# Variants of a minibinder against a cupin domain protein

Target, an (S)-ureidoglycine aminohydrolase cupin domain-containing protein from Gammaproteobacteria (possibly a single domain of it): MTGQTFKVLPETCLQPVPSRLIPKSSFTSDRSNELTSSFFDAEDGSVNAGIWECPPCKMHIPSYPVNEMMTIIAGRLIITNSEGNQESFGPGEVLFVSKGSEMTWQITEHLRKYYMTAN

Starting binder, 83 residues: SPYDFDLDAIRAMNVEQLEAAREETIEDLLALHRRLRAVEEAMAADPGGEDAEELEERRQYLLIRIRVTRRKLLQIRFVLAAL

A model of the two together, with the target as the first chain:
Amino acid sequence: MTGQTFKVLPETCLQPVPSRLIPKSSFTSDRSNELTSSFFDAEDGSVNAGIWECPPCKMHIPSYPVNEMMTIIAGRLIITNSEGNQESFGPGEVLFVSKGSEMTWQITEHLRKYYMTAN
Amino acid sequence: SPYDFDLDAIRAMNVEQLEAAREETIEDLLALHRRLRAVEEAMAADPGGEDAEELEERRQYLLIRIRVTRRKLLQIRFVLAAL
């Protein structure tokens, strides 16, 4: 489907694909399966959009590799910045992370989010 | 496996290897998208044709390959950004 506007539904995860972003040791639950459903992928990988979901985990990110806008559909994400300040994001909340940011991610409840990334 | 990539191999690479892997993975993505476009064009040219089921199976396989390869590229970028 080329050149169309379409409605993005939170149930659009068509086929699970391993999203090996989170090291297995970082999960704080029995499950470690990340799932992604892509809506758009630029041919060179420079821009991507979709839905991502991830079980509870905690990890340090020394430098975020992309610019990313996120809209939380379900669950909870806590971000601690390099100065130690924490911010919590739940359903309906939107956040932006700039490329190069240092942070600690903590997912405390199974997370689902819309994402859009740009290099 | 079309559903996976070797994360341990990526994490063991030095900067030069990671940069080469990044470029190779971008080229893989470009090739996968060309193949997908060709399949979708063939499906559009003869909807419900004799090969429709095979073309749909190919399309689904290519979509999976693209998703995995995109995640591989993101992981390469994460490792590079940490160096």
């Amino acid at each position: 489907m080329t050149g169309q506007t379409f409605k993005v539904l939170p149930e659009t995860c068509l086929q699970p694909v391993p999203s090996r972003l989170i090291p297995k040791s970082s999960f704080t639950s029995d499950r470690s399966n990340e799932l992604t459903s892509s809506f758009f992928d630029a041919e060179d990988g420079s821009v991507n959009a979709g839905i991502w979901e991830c079980p509870p985990c905690k990890m340090h990110i020394p430098s975020y590799p992309v610019n990313e806008m996120m809209t939380i559909i379900a669950g909870r994400l806590i971000i601690t910045n390099s100065e130690g300040n924490q911010e919590s994001f739940g359903p309906g909340e939107v956040l932006f992370v700039s490329k190069g940011s240092e942070m600690t991610w903590q997912i405390t409840e199974h997370l689902r989010k819309y994402y859009m990334t740009a290099n | 496996s079309p559903y996976d990539f070797d994360l341990d191999a990526i994490r063991a690479m030095n900067v030069e290897q990671l940069e080469a892997a990044r470029e190779e993975t971008i080229e893989d993505l470009l090739a996968l998208h060309r193949r997908l476009r060709a399949v979708e064009e063939a499906m559009a040219a003869d909807p419900g044709g004799e090969d429709a089921e095979e073309l749909e199976e190919r399309r689904q396989y290519l979509l999976i390959r693209i998703r995995v390869t995109r995640r591989k590229l993101l992981q390469i970028r994460f490792v590079l950004a940490a160096l």

The site on the target combined strand residues, including Thr36, Ser38, Asp41 and Asn48, with loops around Val17 to Pro23, Ala42 to Ser46 and Pro62 to Val66. Binder helix 3 lay across these strands and loops, helix 2 faced the target's acidic Glu43 and Asp44, and the N-terminal loop and helix 1 met target Arg20 and Pro23.

All structures and binding effects came from computation rather than experiment. Each round mutated the best design so far, called the parent, and was judged against it.

## Round 1: R71N

In binder helix 3, Arg71 hydrogen-bonded to target Ser19 and rested against Thr36. Its mutation to asparagine was predicted to improve binding greatly, and the variant became the parent. Asn71 contacted target Ser19 and hydrogen-bonded to the Pro18 backbone. A short, neutral amide probably fitted beside this loop better than a long, charged side chain.

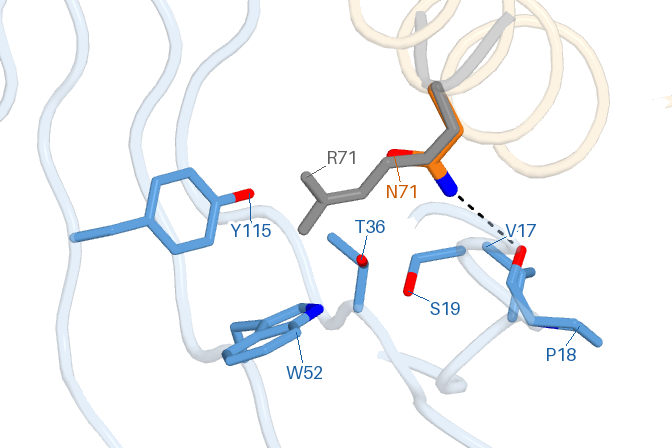
R71N, with the old side chain in gray, the new one in orange and target residues, including Pro18, Ser19 and Thr36, in blue. These views use one predicted model apiece and draw its polar contacts as dashes; some don't hold up in repeat predictions, and the text doesn't count them.

## Round 2: R77T

Arg77 of helix 3 hydrogen-bonded to the target's Gly45 backbone and Asn119, and lay against Pro65. Threonine here was computed to be highly unfavorable. It kept only the Pro65 contact, presumably being too short to reach the polar partners.

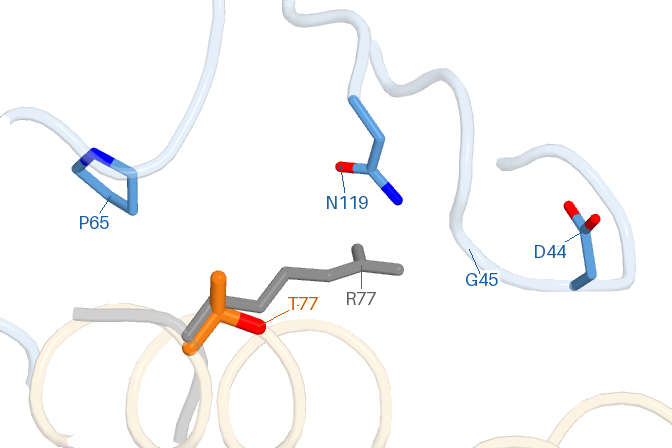
R77T beside target Gly45, Pro65 and Asn119.

## Round 3: I66T

Ile66, which leaned on target Asp41 from helix 3, was changed to threonine. The mutation was predicted to diminish binding. Thr66 had no persistent target contact, and binder Leu73 lost touch with target Gly45. The smaller, more polar side chain may have covered this edge of the site less well.

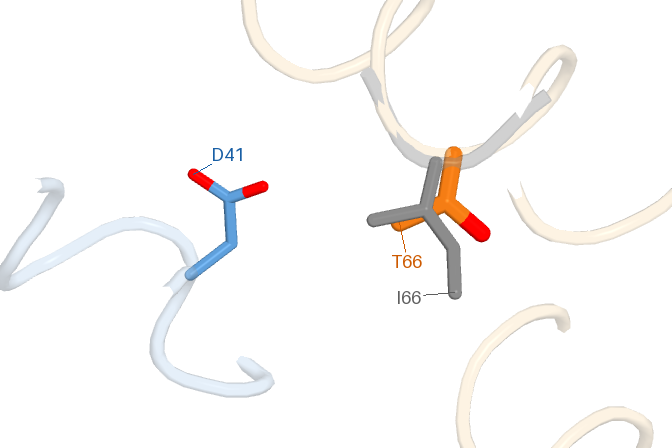
I66T beside target Asp41.

## Round 4: A82Y

Near the end of helix 3, Ala82 sat against target Pro62. Substituting tyrosine was predicted to impair binding severely. The variant could not be placed reliably on the target, so its contacts were unknown, but a large ring plausibly lacked room here.

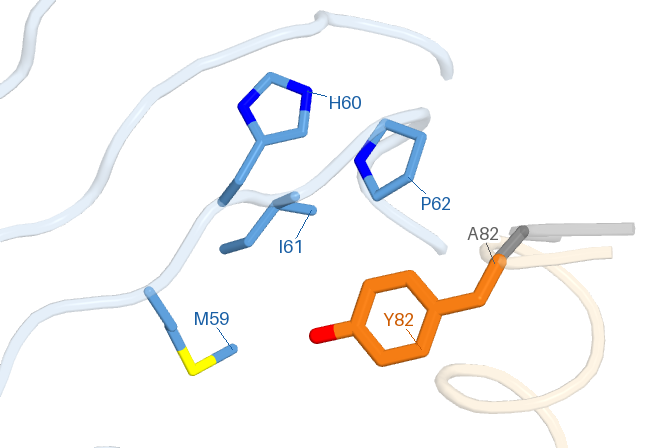
A82Y near target Met59, His60, Ile61 and Pro62.

## Round 5: L29Y

Leu29 of helix 2 only grazed target Glu43, Asp44 and Gly45. Its replacement by tyrosine was computed to be strongly unfavorable, and no dependable bound arrangement emerged. The ring may have crowded the target loop or disturbed the packing of the binder's own helices.

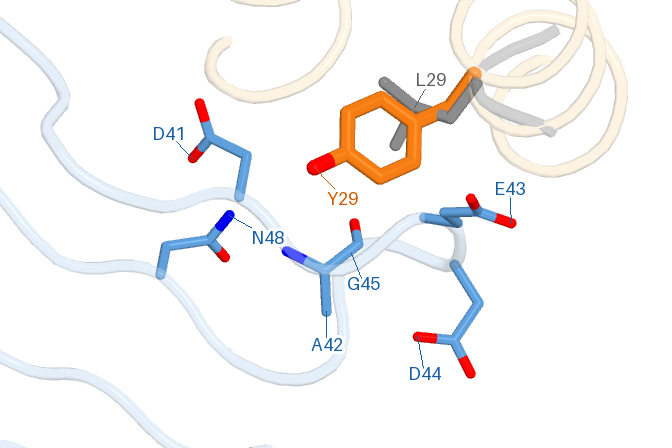
L29Y, with the variant overlaid on the parent's pose, near target Glu43, Asp44 and Gly45.

## Round 6: D4Y

Asp4, in the binder's N-terminal loop, formed a salt bridge with target Arg20. Mutation to tyrosine left predicted binding about the same, and the parent was retained. Tyr4 hardly reached Arg20, suggesting that the salt bridge contributed little, as is common for charge pairs exposed to water.

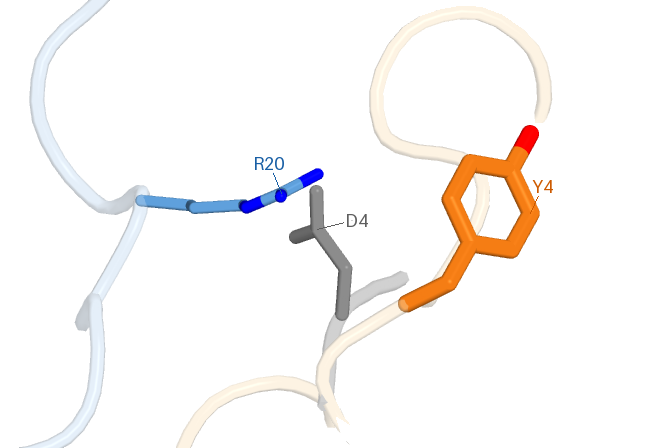
D4Y beside target Arg20.

## Round 7: L74M

Leu74 of helix 3 packed against target Leu21 and Val66. Methionine in its place was predicted to boost binding and was carried forward. Met74 kept those contacts and also reached target Thr117. Its flexible, unbranched chain probably filled this largely nonpolar space more completely.

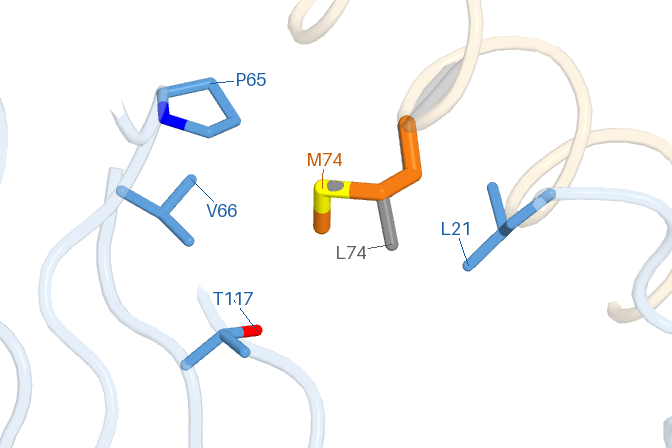
L74M among target Leu21, Pro65, Val66 and Thr117.

## Round 8: Q75V

Gln75, which touched target Leu21 from helix 3, was replaced by valine. The change was computed to be roughly neutral and was not adopted. Val75 still met Leu21, while binder Arg11 gained a hydrogen bond to that residue's backbone. Either side chain apparently supplied adequate packing.

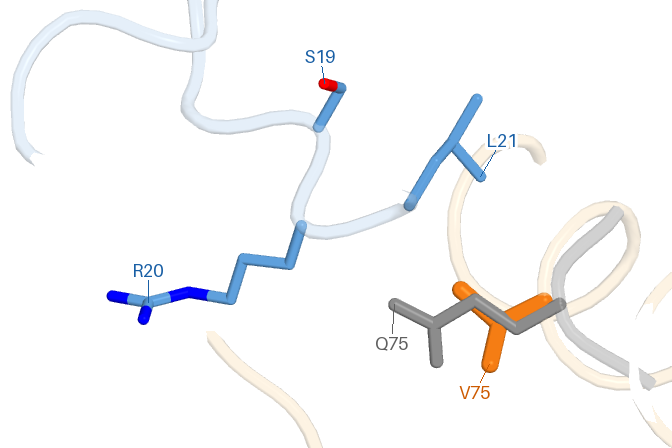
Q75V beside target Ser19, Arg20 and Leu21.

## Round 9: R67G

Arg67 of helix 3 hydrogen-bonded to the target's Gln15 backbone and lay across Val17 and Ser38. Mutation to glycine was predicted to improve binding, giving a new parent. Gly67 merely brushed Val17, but binder Leu63 now contacted target Leu14. Although glycine usually costs helix stability, removing the bulky arginine may have let this part of the helix settle better against the target.

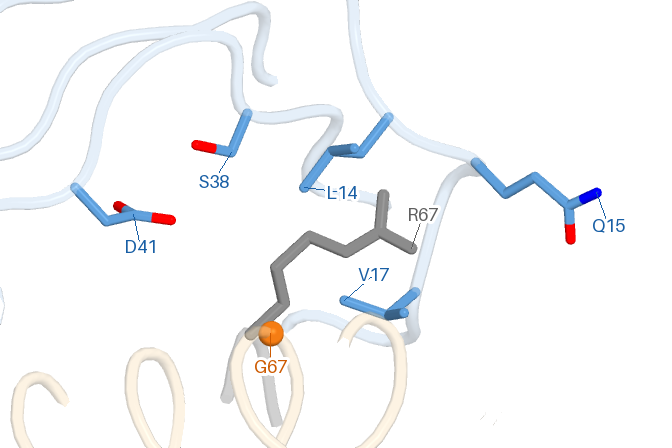
R67G near target Leu14, Gln15, Val17 and Ser38.

## Round 10: Q75V

Valine was tried again at binder position 75, where glutamine now hydrogen-bonded to the backbone of target Arg20 and Leu21. Predicted binding was essentially unchanged, so the parent stood. Val75 packed against Leu21, and binder Arg11 again bonded to the Leu21 backbone, perhaps offsetting the loss of the glutamine's bonds.

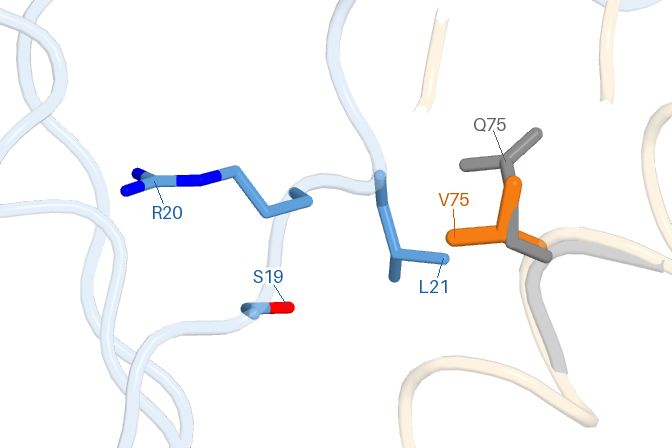
Q75V next to target Ser19, Arg20 and Leu21.

## Round 11: H33R

His33 of helix 2 rested on target Glu43. Arginine at this position was predicted to diminish binding sharply. Arg33 formed a salt bridge with target Asp41 instead, while binder Leu30 and Leu63 lost their respective contacts with target Asp44 and Leu14. Asp41 already paired with binder Arg70, so the added arginine may have competed for it and shifted the interface.

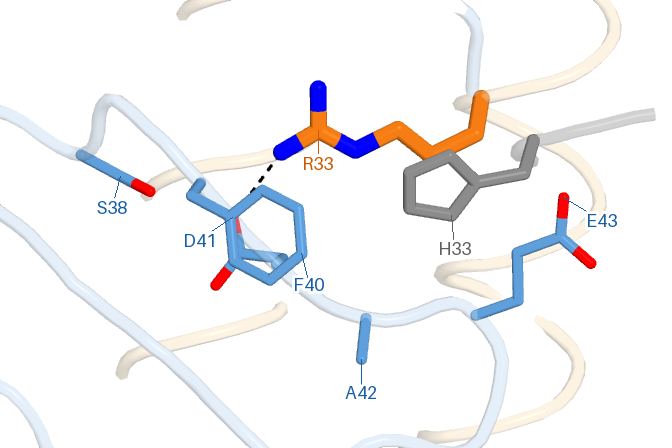
H33R near target Asp41, Ala42 and Glu43.

## Round 12: L7A+R11K+L29V+R77K

In helix 1, Leu7 skimmed target Arg20 to Pro23, and Arg11 packed against Pro23. Leu29 of helix 2 grazed the acidic loop, and Arg77 of helix 3 bonded to target Gly45 and Asn119. Together, the four mutations were computed to be highly unfavorable.

Lys77 preserved the hydrogen bonds but not the packing against target Pro65 and Asn119. Binder Ala7 met target Arg20, whereas Lys11 and Val29 made only glancing contact with the target. Looser packing by the lysines may have contributed, although no mutation was tested in isolation.

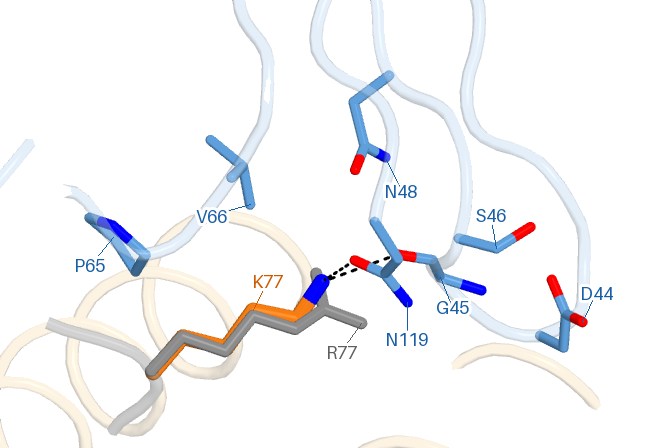
R77K near target Gly45, Pro65 and Asn119.

## Round 13: R22K

Arg22 of helix 2 had no lasting contact with the target. Exchanging it for lysine was predicted to leave binding much as it was, and the mutation was not kept. Lys22 likewise stayed off the target and preserved the charge, which probably explained the result.

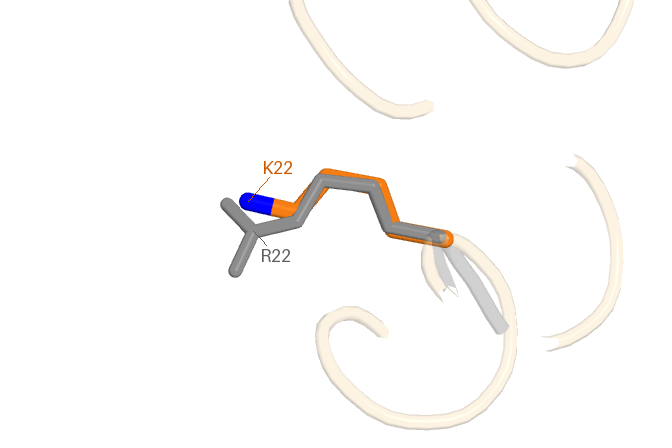
R22K, with no target residue near enough to be shown.

## Round 14: D4S+L7V+I26Y+R70D

Binder Asp4 and Leu7 lay by target Arg20, and Ile26 of helix 2 touched target Asp44. Arg70 of helix 3 formed a salt bridge with target Asp41 and also engaged Ser38 and Asn48. The combined mutations were predicted to impair binding greatly.

Asp70 hydrogen-bonded to target Asn48 but placed a negative charge beside Asp41. Binder Ser4 disengaged, while Val7 and Tyr26 met target Arg20 and Asp44, respectively. Charge repulsion was a likely cause, though it could not be separated from the other changes.

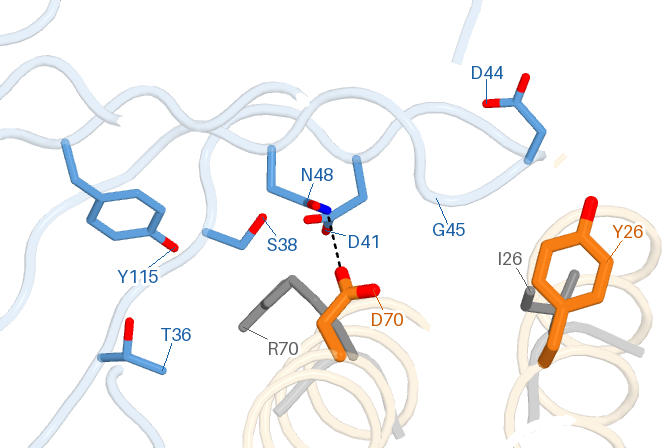
R70D and I26Y near target Ser38, Asp41, Asp44 and Asn48.

## Round 15: F5Y

Phe5, in the binder's N-terminal loop, lay against target Arg20. Tyrosine here was computed to be about neutral, and the parent was unchanged. Tyr5 retained the packing and hydrogen-bonded to the Arg20 backbone, so the ring common to both residues seemed sufficient.

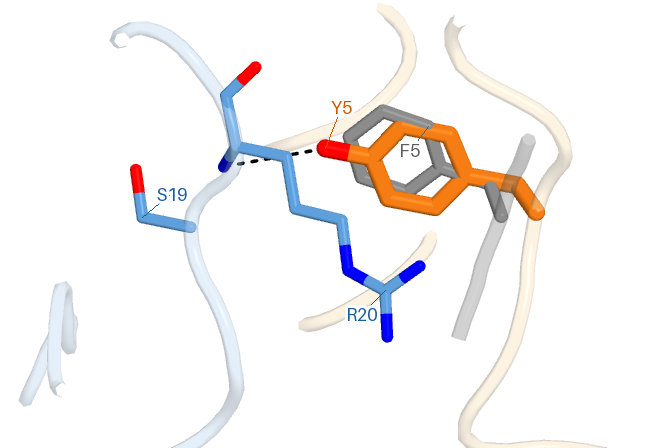
F5Y beside target Ser19 and Arg20.

## Round 16: F78W

Phe78 of helix 3 nestled among target Leu21, Ile61, Tyr64 and Pro65. Enlarging it to tryptophan was predicted to diminish binding. Trp78 additionally reached target Met59, but binder Phe5, Arg11 and Leu63 lost their packing against the target. The larger ring may have gained local contact at the expense of the overall fit.

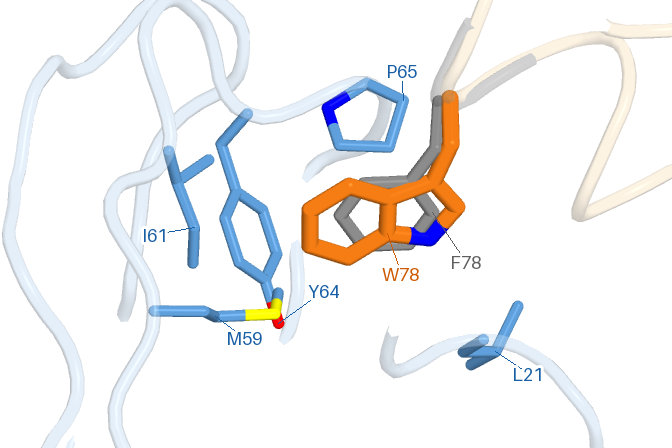
F78W among target Leu21, Met59, Ile61, Tyr64 and Pro65.

## Round 17: F5Y+L7A+L30Y+Q75V

Binder Phe5, Leu7 and Gln75 bordered the target loop around Arg20 and Leu21, while Leu30 of helix 2 covered target Glu43 and Asp44. The four mutations together were predicted to boost binding, and all were carried forward.

Binder Tyr5 hydrogen-bonded to the target's Ser19 backbone, Ala7 met target Arg20, and Tyr30 and Val75 kept their predecessors' packing partners. Binder Arg11 gained bonds to the backbone of target Arg20 and Leu21, although Met74 of helix 3 parted from Leu21. A closer fit along this loop may have helped. F5Y and Q75V had each been neutral alone, which pointed to L7A, L30Y or a joint effect.

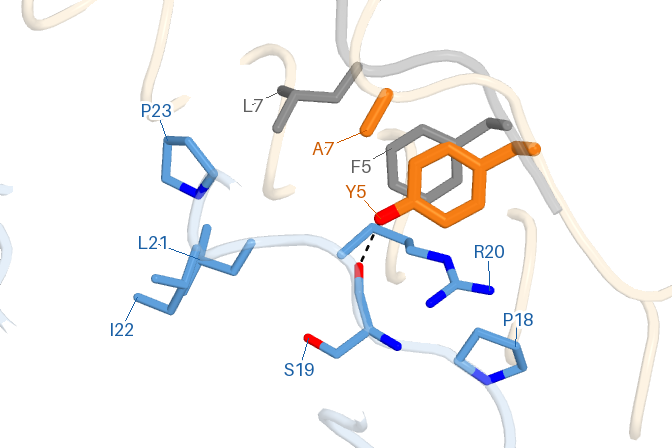
F5Y and L7A along target Pro18 to Pro23.

## Round 18: R11W+E40L+N71M+A81T

Binder Arg11 bonded to the target backbone at Arg20 and Leu21, and binder Asn71 to the Pro18 backbone and Thr36. Ala81 of helix 3 touched target Ser63 and Pro65, while Glu40 of helix 2 had no consistent target partner. Mutating all four was computed to be strongly unfavorable.

Trp11 and Met71 still packed against the target but made none of the former hydrogen bonds, whereas Thr81 added a bond to the target's Ser63 backbone. Losing the polar anchors probably mattered, but individual effects were unresolved.

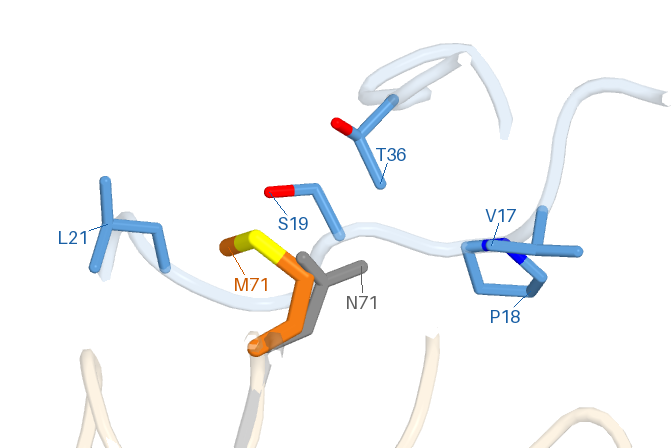
N71M near target Pro18, Ser19, Leu21 and Thr36.

## Round 19: R70K+F78I+A81I+A82T

These mutations all fell in helix 3, where Arg70 paired with target Asp41, and Phe78, Ala81 and Ala82 covered the target segment from Ile61 to Pro65. The set was predicted to have little net effect on binding and was not adopted.

Lys70 maintained the salt bridge, Ile78 touched only target Pro65, and Ile81 and Thr82 kept the alanines' partners. Elsewhere, binder Met74 regained target Leu21, and binder Asn71 lost its bond to target Pro18. With the charge preserved, gains and losses may have balanced.

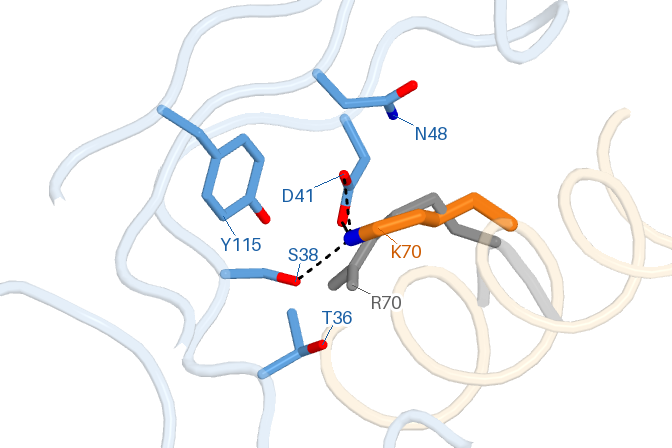
R70K near target Thr36, Ser38, Asp41 and Asn48.

## The best design

The variant from round 17 ranked highest and was predicted to bind far better than the starting binder, from which it differed by F5Y+L7A+L30Y+R67G+R71N+L74M+Q75V.

Its sequence: SPYDYDADAIRAMNVEQLEAAREETIEDLYALHRRLRAVEEAMAADPGGEDAEELEERRQYLLIRIGVTRNKLMVIRFVLAAL

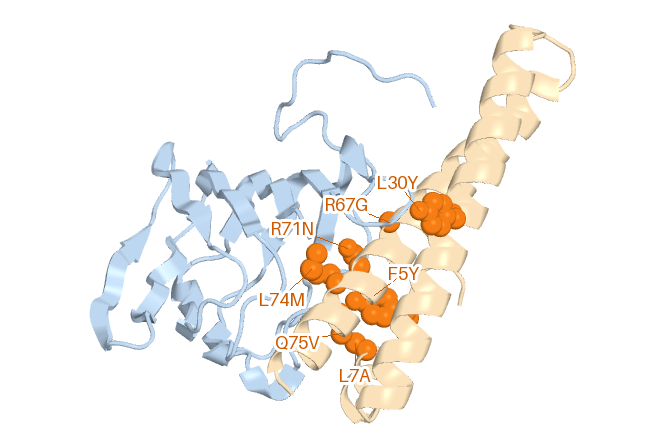
The whole final complex, with the target in pale blue, the binder in pale orange and side chains that differ from the start as orange spheres.

## What this target wants from a binder

Helix 3 carried most of the modelled interface. Single mutations there favored a short amide at binder position 71, a flexible nonpolar methionine at 74, glycine over arginine at 67 and isoleucine over threonine at 66. They also favored a long arginine at 77, reaching target Gly45 and Asn119, and phenylalanine over tryptophan at 78. Combined mutations suggested, less firmly, a positive charge at 70 opposite target Asp41.

On the flanks, the predictions favored binder Tyr5, Ala7, Tyr30 and Val75 as a group, with Arg11 bonding to the target backbone and histidine rather than arginine at 33. They argued against tyrosine at 29 or 82 and, from combinations only, against an acid at 70 or nonpolar replacements at 11 and 71. Overall, they favored side chains sized to the available space and able to hydrogen-bond to the target's loop backbones, rather than added bulk or charge for its own sake.